User: What chemical problem does this site on Maker402, from Drosophila busckii, pose for a minibinder?

Advisor: It combines helices bearing aromatic and aliphatic side chains with largely polar loops. A binder has to cover the greasy surface without burying polar groups that lack partners. Every structure and binding outcome here comes from computation, not measurement.

User: These are the sequences.

Target: MLLIMEYAENGSLDAYIHTSGLVLKFENLLNLMRQCVKGLAYLHGREPKMMHRDVKPANVLLTSNYRKLKICDFGLVKSIASKNTENIGSAAYTAPEIYNTNRYDEKCDVYSFGIMLWEVMSQRKPFENWVPFNIMYHVLMQKKRPDINAIDGDDIKTIITRCWEHDPNRRPSMKDLEL

Starting binder: MIKKELEQKFKADDKDKKLIVKAKKYDDDSIDAEVELKGDFSVEEYKELKKKVKENLEKLEELAKELGVEGEELGGYMLVRALARLEEEIKKLQ

Modelled complex:
Amino acid sequence: MLLIMEYAENGSLDAYIHTSGLVLKFENLLNLMRQCVKGLAYLHGREPKMMHRDVKPANVLLTSNYRKLKICDFGLVKSIASKNTENIGSAAYTAPEIYNTNRYDEKCDVYSFGIMLWEVMSQRKPFENWVPFNIMYHVLMQKKRPDINAIDGDDIKTIITRCWEHDPNRRPSMKDLEL
Amino acid sequence: MIKKELEQKFKADDKDKKLIVKAKKYDDDSIDAEVELKGDFSVEEYKELKKKVKENLEKLEELAKELGVEGEELGGYMLVRALARLEEEIKKLQ
């Protein structure tokens, strides 16, 4: 499998928000998140429709002095031939419907983006120190989510909570978020 | 193509009714988990089976480790999928 990417000299979004020691300006973080929305909206608008399936800060790379991003590791290309293959990666970003069925649709990326947006804007790790089963169980059975009160700004809170709605049909599309 | 497949069975009381949790590793090292349910269960039998499955997270983690992957992630995934399937079946009967 070949991924066509430019070198991303500023490392991952995960490193930037948690370990870099750099000043994290709110406006730059929000601009980076808008770029993520555009990238995912483009992917979701392809024919046939494409999904990332592994949206998280570690898969977002930064360039241009932390002002631009590229989304990497497109799991959708690898998973077309393996529709019944489940992603066993990070539980914190996995949409609850993944546990009830195989892959549902692109709304699972919207859920993962909601968790990522919370992580970026709070600069906290979602479900930190939880074992995977506890995350999976509480997200699915009890509709548990990261602490929304860690977020400043009602507009950002609203976007996050809509993206991580339990019912994928209640989540906005990435196209909706772009507008 | 499946490179390796392992399974764990959970049975209801003294009948050929069972839940089977399978873990599969493919040639490209991808992992899949499947849940099969055999037999027609009452609501009470589903609830008993759900309890048995919950009590056996360690067995599922050990099964996952035999595939050479992170046992907590796959084991937890297998368990949640089994519990979700059982909850779905209970809802159908109510």
């Amino acid at each position: 499998m070949l991924l066509i990417m430019e070198y991303a000299e500023n490392g991952s979004l995960d490193a930037y928000i948690h370990t870099s020691g750099l000043v994290l300006k709110f406006e730059n973080l929000l601009n980076l998140m808008r770029q993520c929305v555009k990238g995912l909206a483009y992917l979701h608008g392809r024919e046939p429709k494409m999904m990332h399936r592994d949206v998280k800060p570690a898969n977002v790379l930064l360039t241009s002095n932390y002002r631009k991003l590229k989304i990497c590791d497109f799991g959708l290309v690898k998973s077309i031939a393996s529709k019944n293959t489940e992603n066993i990666g990070s539980a914190a970003y996995t949409a609850p419907e993944i546990y009830n069925t195989n892959r549902y649709d692109e709304k699972c990326d919207v859920y993962s983006f909601g968790i990522m947006l919370w992580e970026v804007m709070s600069q906290r790790k979602p479900f930190e120190n939880w074992v995977p089963f506890n995350i999976m169980y509480h997200v699915l059975m009890q509709k548990k989510r990261p602490d929304i009160n860690a977020i400043d700004g009602d507009d950002i809170k609203t976007i996050i909570t809509r993206c991580w709605e339990h019912d994928p049909n209640r989540r906005p599309s990435m196209k909706d978020l772009e507008l | 193509m499946i490179k390796k497949e392992l399974e764990q069975k959970f049975k209801a009381d003294d009948k050929d009714k069972k839940l089977i949790v399978k873990a599969k590793k493919y040639d490209d090292d991808s992992i899949d988990a499947e849940v099969e349910l055999k037999g027609d269960f009452s609501v009470e039998e589903y609830k008993e089976l759900k309890k048995k499955v919950k009590e056996n997270l360690e067995k599922l983690e050990e099964l996952a480790k035999e595939l050479g992957v992170e046992g907590e992630e796959l084991g937890g995934y297998m368990l949640v999928r089994a519990l979700a399937r059982l909850e779905e079946e209970i809802k159908k009967l109510q």

How do they meet?

Advisor: Mainly through the binder's third helix, which lies against target I88, Y99, P132, F133, M136 and Y137. Each variant is compared with the template, the best design so far.

User: What is the predicted binding consequence of E to K at binder position 88?

Advisor: Improvement. Neither side chain makes a steady target contact from this spot on the third helix, so contacts do not explain the gain. K88 joins the template.

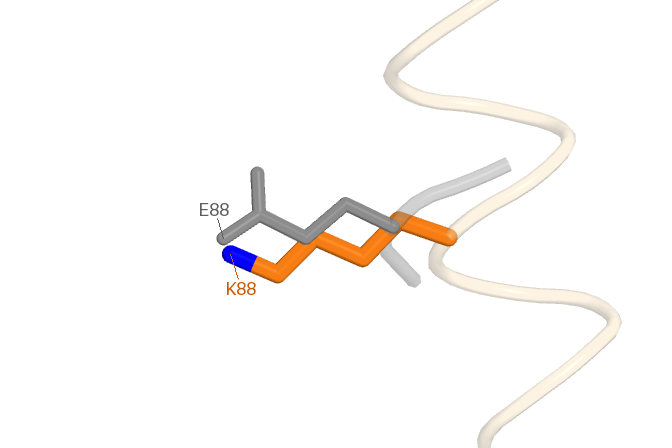
E to K at position 88, with no target residue near enough to draw; close-ups show old side chains gray, new ones orange and target residues blue. These views use one predicted model apiece and draw its polar contacts as dashes; the discussion ignores those that don't recur across predictions.

User: Does the variant with L to Y at position 74 retain less predicted affinity than the template?

Advisor: No, about the same. On the third helix, L74 packs against target I88, whereas Y74 hydrogen-bonds to the backbone of target E86. The trade appears even, and the template keeps L74.

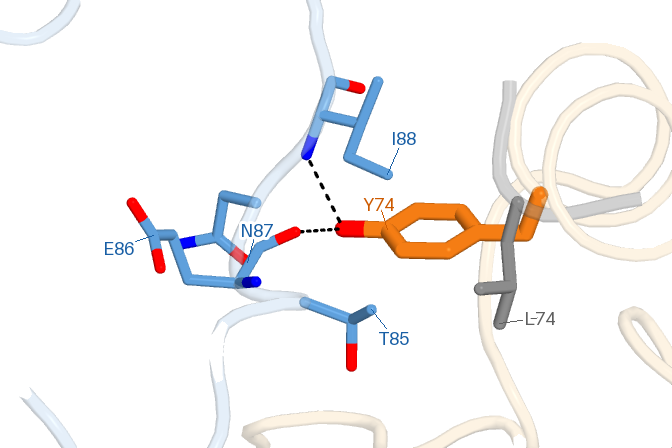
L to Y at position 74, beside target E86 and I88.

User: Evaluate D to Y at position 32, E to D at 72 and Y to W at 77 together.

Advisor: Predicted affinity falls sharply. In the template, D32 on the third strand has no steady partner, while on the third helix E72 meets target P132 and Y77 rests on target Y99 and M136. The variant cannot be placed reliably, and no single substitution can be blamed.

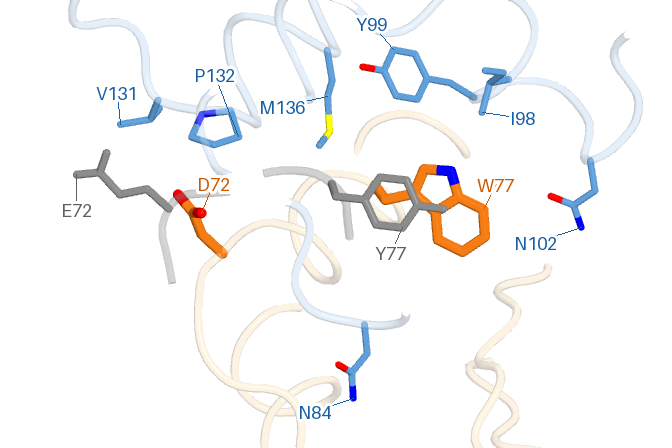
Y to W at position 77 and E to D at 72, near target Y99, P132 and M136.

User: What is the short verdict on I replacing E at position 73?

Advisor: A steep predicted decline. E73, on the third helix, lies against target I88, G89 and P132, but with I73 no dependable complex emerges. Isoleucine branches close to the backbone, which may suit this spot poorly.

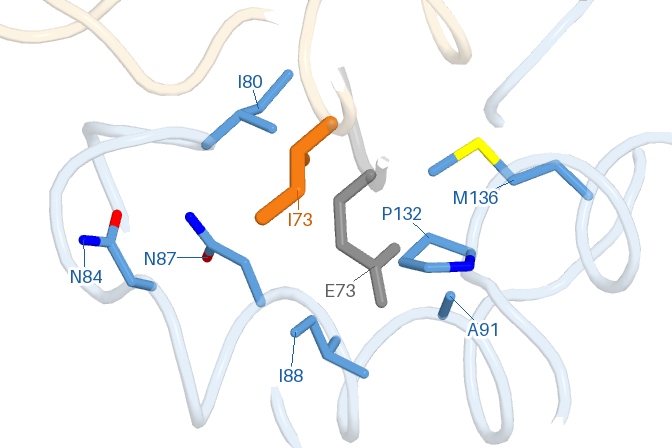
E to I at position 73, near target I88, P132 and M136.

User: Is less affinity expected with E to D at position 73?

Advisor: Yes, less, and the binding arrangement becomes uncertain. Aspartate keeps the charge but is a carbon shorter, suggesting that reach toward target I88 and P132 matters.

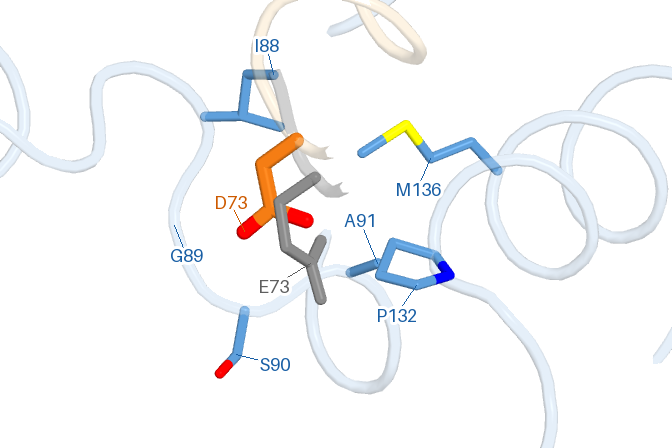
E to D at position 73, near target I88, G89 and P132.

User: How do L to F at position 57 and Y to L at 77 affect binding?

Advisor: Predicted affinity drops heavily, with no trustworthy fit. L57, on the second helix, normally contacts target F133, and Y77 covers target Y99 and M136. Crowding at 57 or loss of the ring at 77 could be responsible.

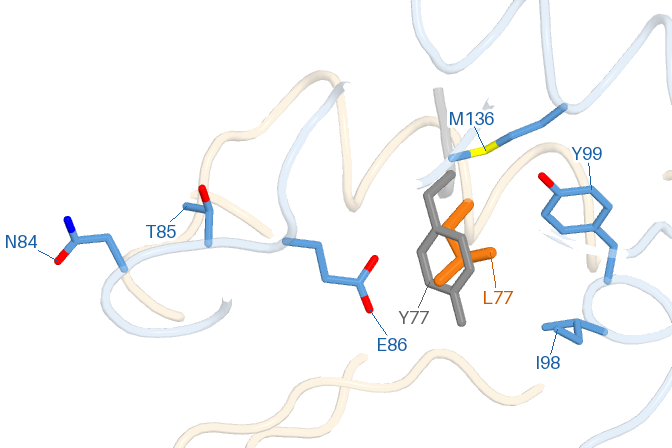
Y to L at position 77, near target Y99 and M136.

User: Sum up L to Y at position 79 with A to Y at 84.

Advisor: A large predicted decline. Both sit on the third helix, where L79 leans on target F133 and A84 only grazes target Y99, N100, L140 and M141. The variant has no convincing placement, perhaps because the rings need more room.

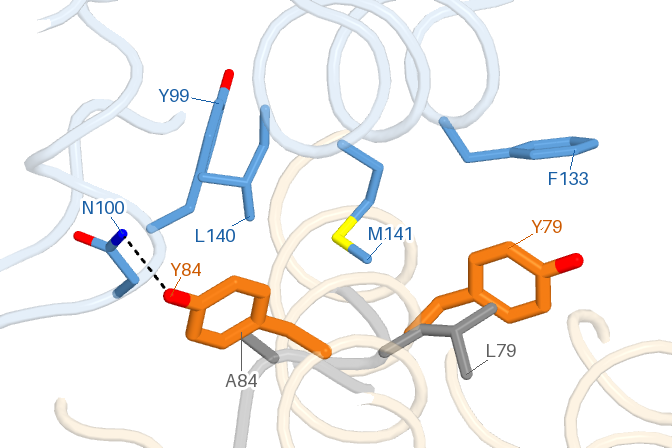
A to Y at position 84 and L to Y at 79, near target N100, F133 and M141.

User: Does L to A at position 74 leave less predicted affinity?

Advisor: Yes, it does. Leucine packs against target I88, which alanine hardly reaches. Since tyrosine is tolerated, this position seems to need enough length to engage the target's loop.

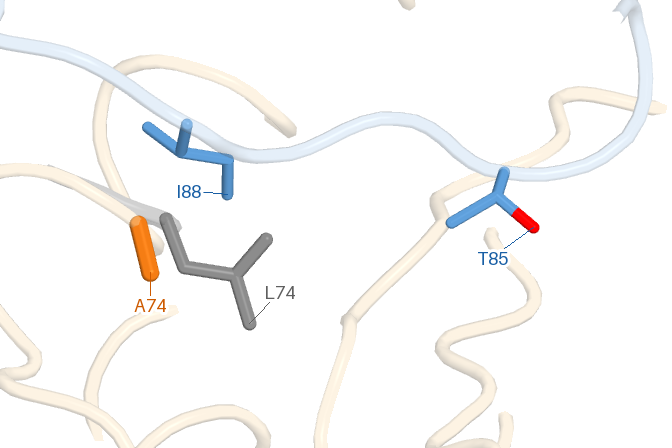
L to A at position 74, beside target T85 and I88.

User: Assess L to I at position 57 with E to S at 72.

Advisor: Predicted affinity decreases greatly, and no reliable complex forms in the model. Isoleucine reshapes the side chain facing target F133, and serine shortens the one facing target P132. Their effects cannot be separated.

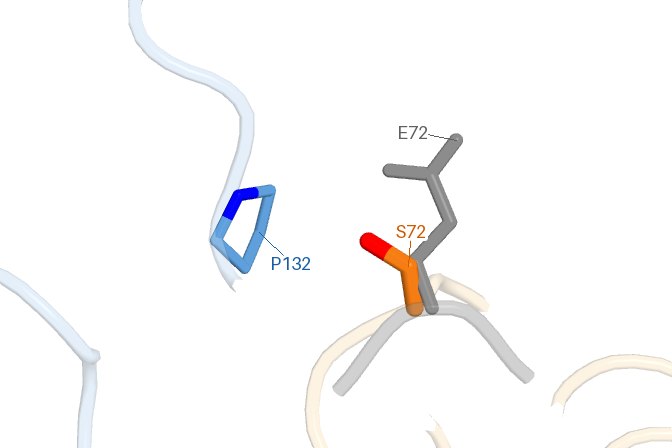
E to S at position 72, beside target P132.

User: Briefly, what follows from L to S at position 57, L to M at 74 and A to L at 84?

Advisor: A severe predicted decline, without a credible binding arrangement. The variant removes hydrophobic bulk beside target F133, alters the contact with target I88 and adds bulk near target L140 and M141. Any of these might contribute.

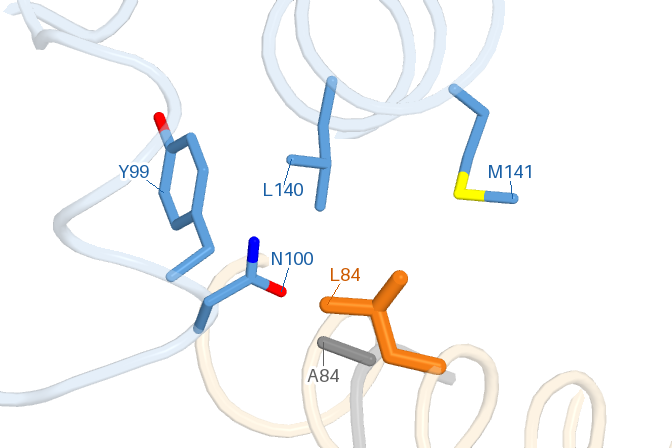
A to L at position 84, near target Y99, N100, L140 and M141.

User: Is predicted affinity lower with Y to H at position 26, E to Y at 70 and E to Q at 72?

Advisor: Yes, far lower, and the placement is uncertain. Y26 on the second strand and E70 in a loop have no steady target contact in the template. Only E72 does, with target P132, but that does not establish it as the cause.

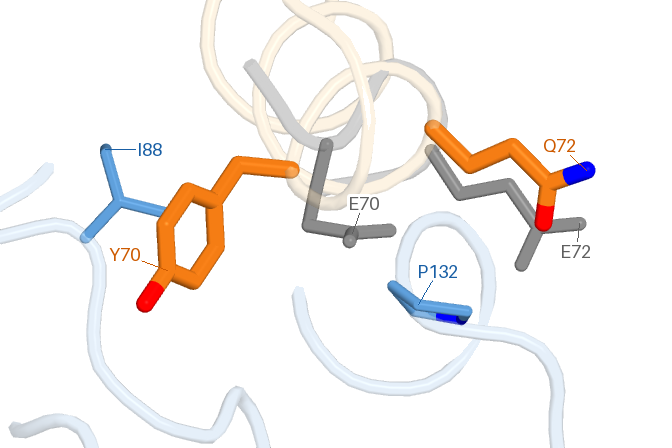
E to Y at position 70 and E to Q at 72, near target I88 and P132.

User: Evaluate I to V at position 31 with K to F at 50.

Advisor: Predicted affinity increases. On the third strand, I31 only brushes target N84, whereas V31 packs against target I88. On the first helix, K50 has no steady partner, while F50 lightly touches target Y137, and binder K54 gains packing on that ring. Better nonpolar coverage may explain the shared gain, and both substitutions enter the template.

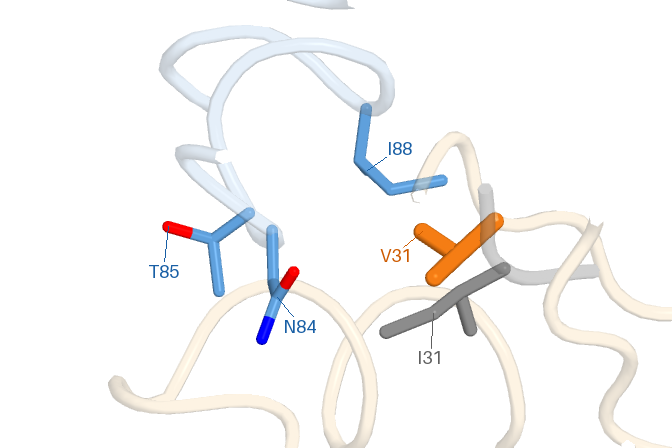
I to V at position 31, near target N84, T85 and I88.

User: What is predicted for K to Y at position 54?

Advisor: Decline. From the first helix, K54 both hydrogen-bonds to target Y137 and lies against it. Y54 contacts target F133 instead, and binder V31 loses target I88. Lysine's flexible chain and polar tip seem better matched to Y137.

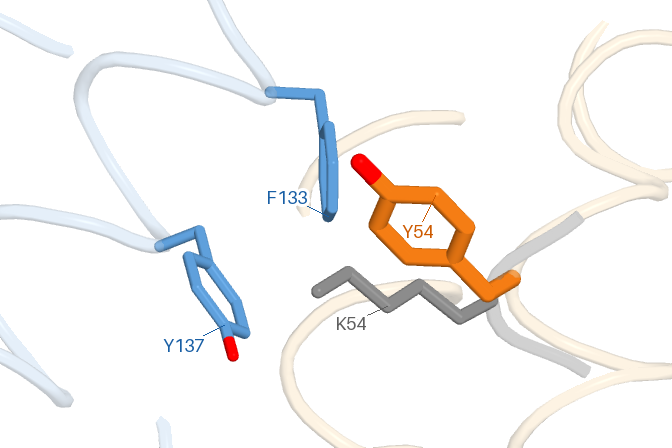
K to Y at position 54, beside target F133 and Y137.

User: Does V to L at position 69 retain less predicted affinity?

Advisor: Yes, less. Neither residue steadily contacts the target from this loop, yet the hydrogen bond from binder K54 to target Y137 disappears. The effect may be indirect.

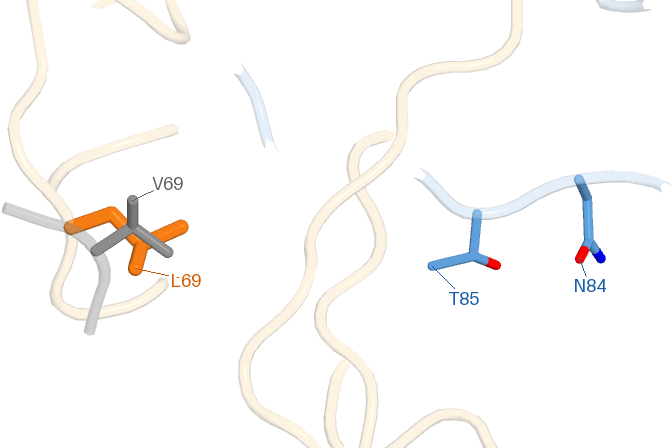
V to L at position 69, near target N84 and T85.

User: Assess E to L at position 73, L to Y at 74 and L to S at 79.

Advisor: Predicted affinity increases greatly, and all three enter the template. L73 packs on target I88, where E73 in the preceding template meets target P132. Y74 keeps leucine's contact with target I88 and adds a hydrogen bond to its backbone. S79, though smaller, still touches target F133. Elsewhere, binder Y26 gains target T85 and binder D28 forms a salt bridge with target K78, while V31 loses target I88.

A closer grip on the target's loop is a plausible reason. No substitution earns the credit alone, and Y74 by itself makes little difference in the earlier template.

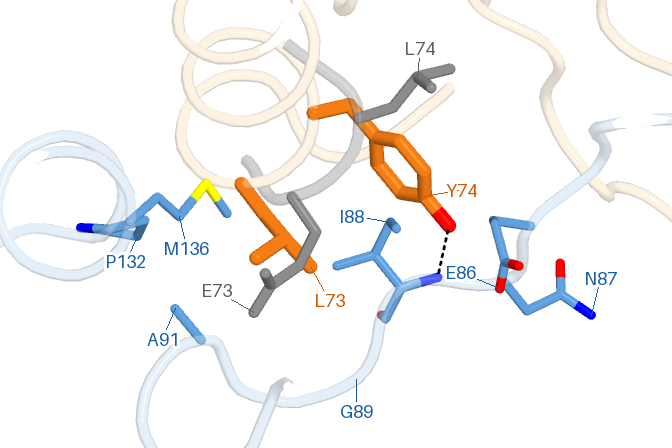
E to L at position 73 and L to Y at 74, near target E86, I88 and P132.

User: What is the short verdict on E to Q at position 87?

Advisor: A steep predicted decline. Binder E87, on the third helix, rests against target M141, and the variant cannot be placed with confidence. Glutamine is similar in size, so charge may matter, though that contact does not show why.

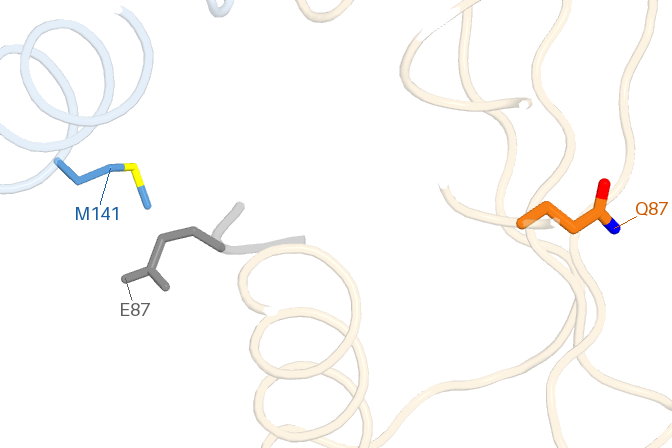
E to Q at position 87, laid onto the template's pose beside target M141.

User: Is less affinity expected with D to G at position 32, V to I at 80 and R to N at 81?

Advisor: Yes, much less, with no dependable complex. D32 only skims target N84 and T85. On the third helix, V80 nestles among target Y99, F133, M136 and Y137, while R81 packs on target Y99 and hydrogen-bonds to target N102 and the backbone of I98. Isoleucine may crowd, asparagine may fall short, or glycine may loosen the strand.

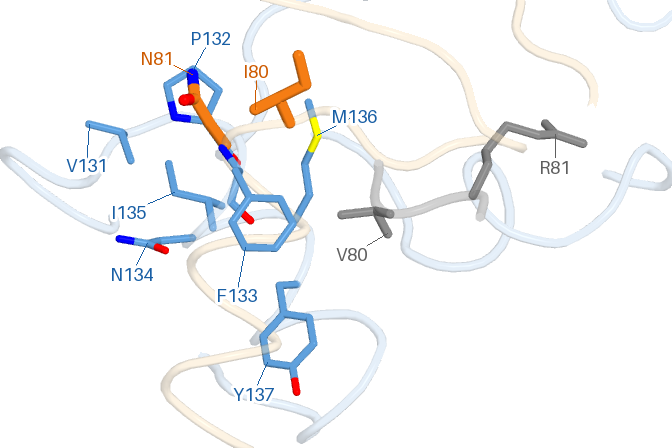
V to I at position 80 and R to N at 81, laid onto the template's pose near target F133, M136 and Y137.

User: Evaluate L to I at position 73 with V to L at 80.

Advisor: Predicted affinity falls sharply, and the binder shifts. I73 contacts target P132 and M136 instead of I88. L80 keeps target Y99, M136 and Y137 but exchanges F133 for L140 and M141. Binder Y26 loses its packing, D28 its salt bridge and K54 its hydrogen bond. Either substitution may displace the helix, though isoleucine at 73 also fares badly alone in an earlier template.

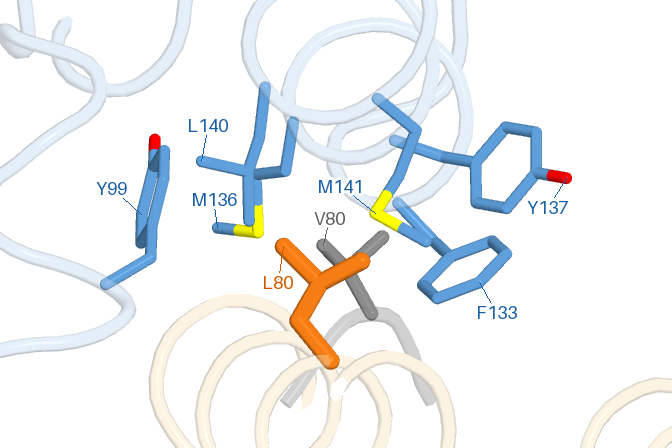
V to L at position 80, among target Y99, F133, M136, Y137, L140 and M141.

User: Which design is best overall?

Advisor: The one carrying V31, F50, L73, Y74, S79 and K88. It has a confidently modelled interface and far better predicted binding than the start.

Its sequence: MIKKELEQKFKADDKDKKLIVKAKKYDDDSVDAEVELKGDFSVEEYKELFKKVKENLEKLEELAKELGVEGELYGGYMSVRALARLEKEIKKLQ

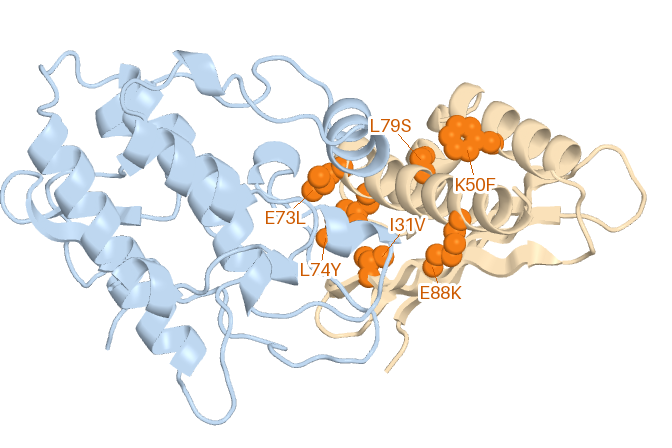
The final complex, with the target pale blue, the binder pale orange and side chains that differ from the start as orange spheres.

User: What does this target want from a binder?

Advisor: The predictions favor a close nonpolar fit bordered by polar contacts. At the center, binder Y77 and a compact V80 cover target Y99 and M136, while L57, S79, V80 and L83 surround target F133. Binder L73 and Y74 hold target I88, combining hydrophobic packing with a backbone hydrogen bond, and the strand residues S30 and V31 hydrogen-bond to the same loop.

Around the edge, they favor a flexible K54 at target Y137, a long R81 reaching target I98 and N102, an acidic D28 opposite target K78, and F50 and E87 beside target M141. K88 helps for reasons the contacts leave open.

They disfavor isoleucine or aspartate at binder position 73, alanine at 74, tyrosine at 54, leucine at 69 and glutamine at 87. Changing 57, 72 or 77, or enlarging 80 or 84, also looks risky, although that evidence comes only from combined substitutions.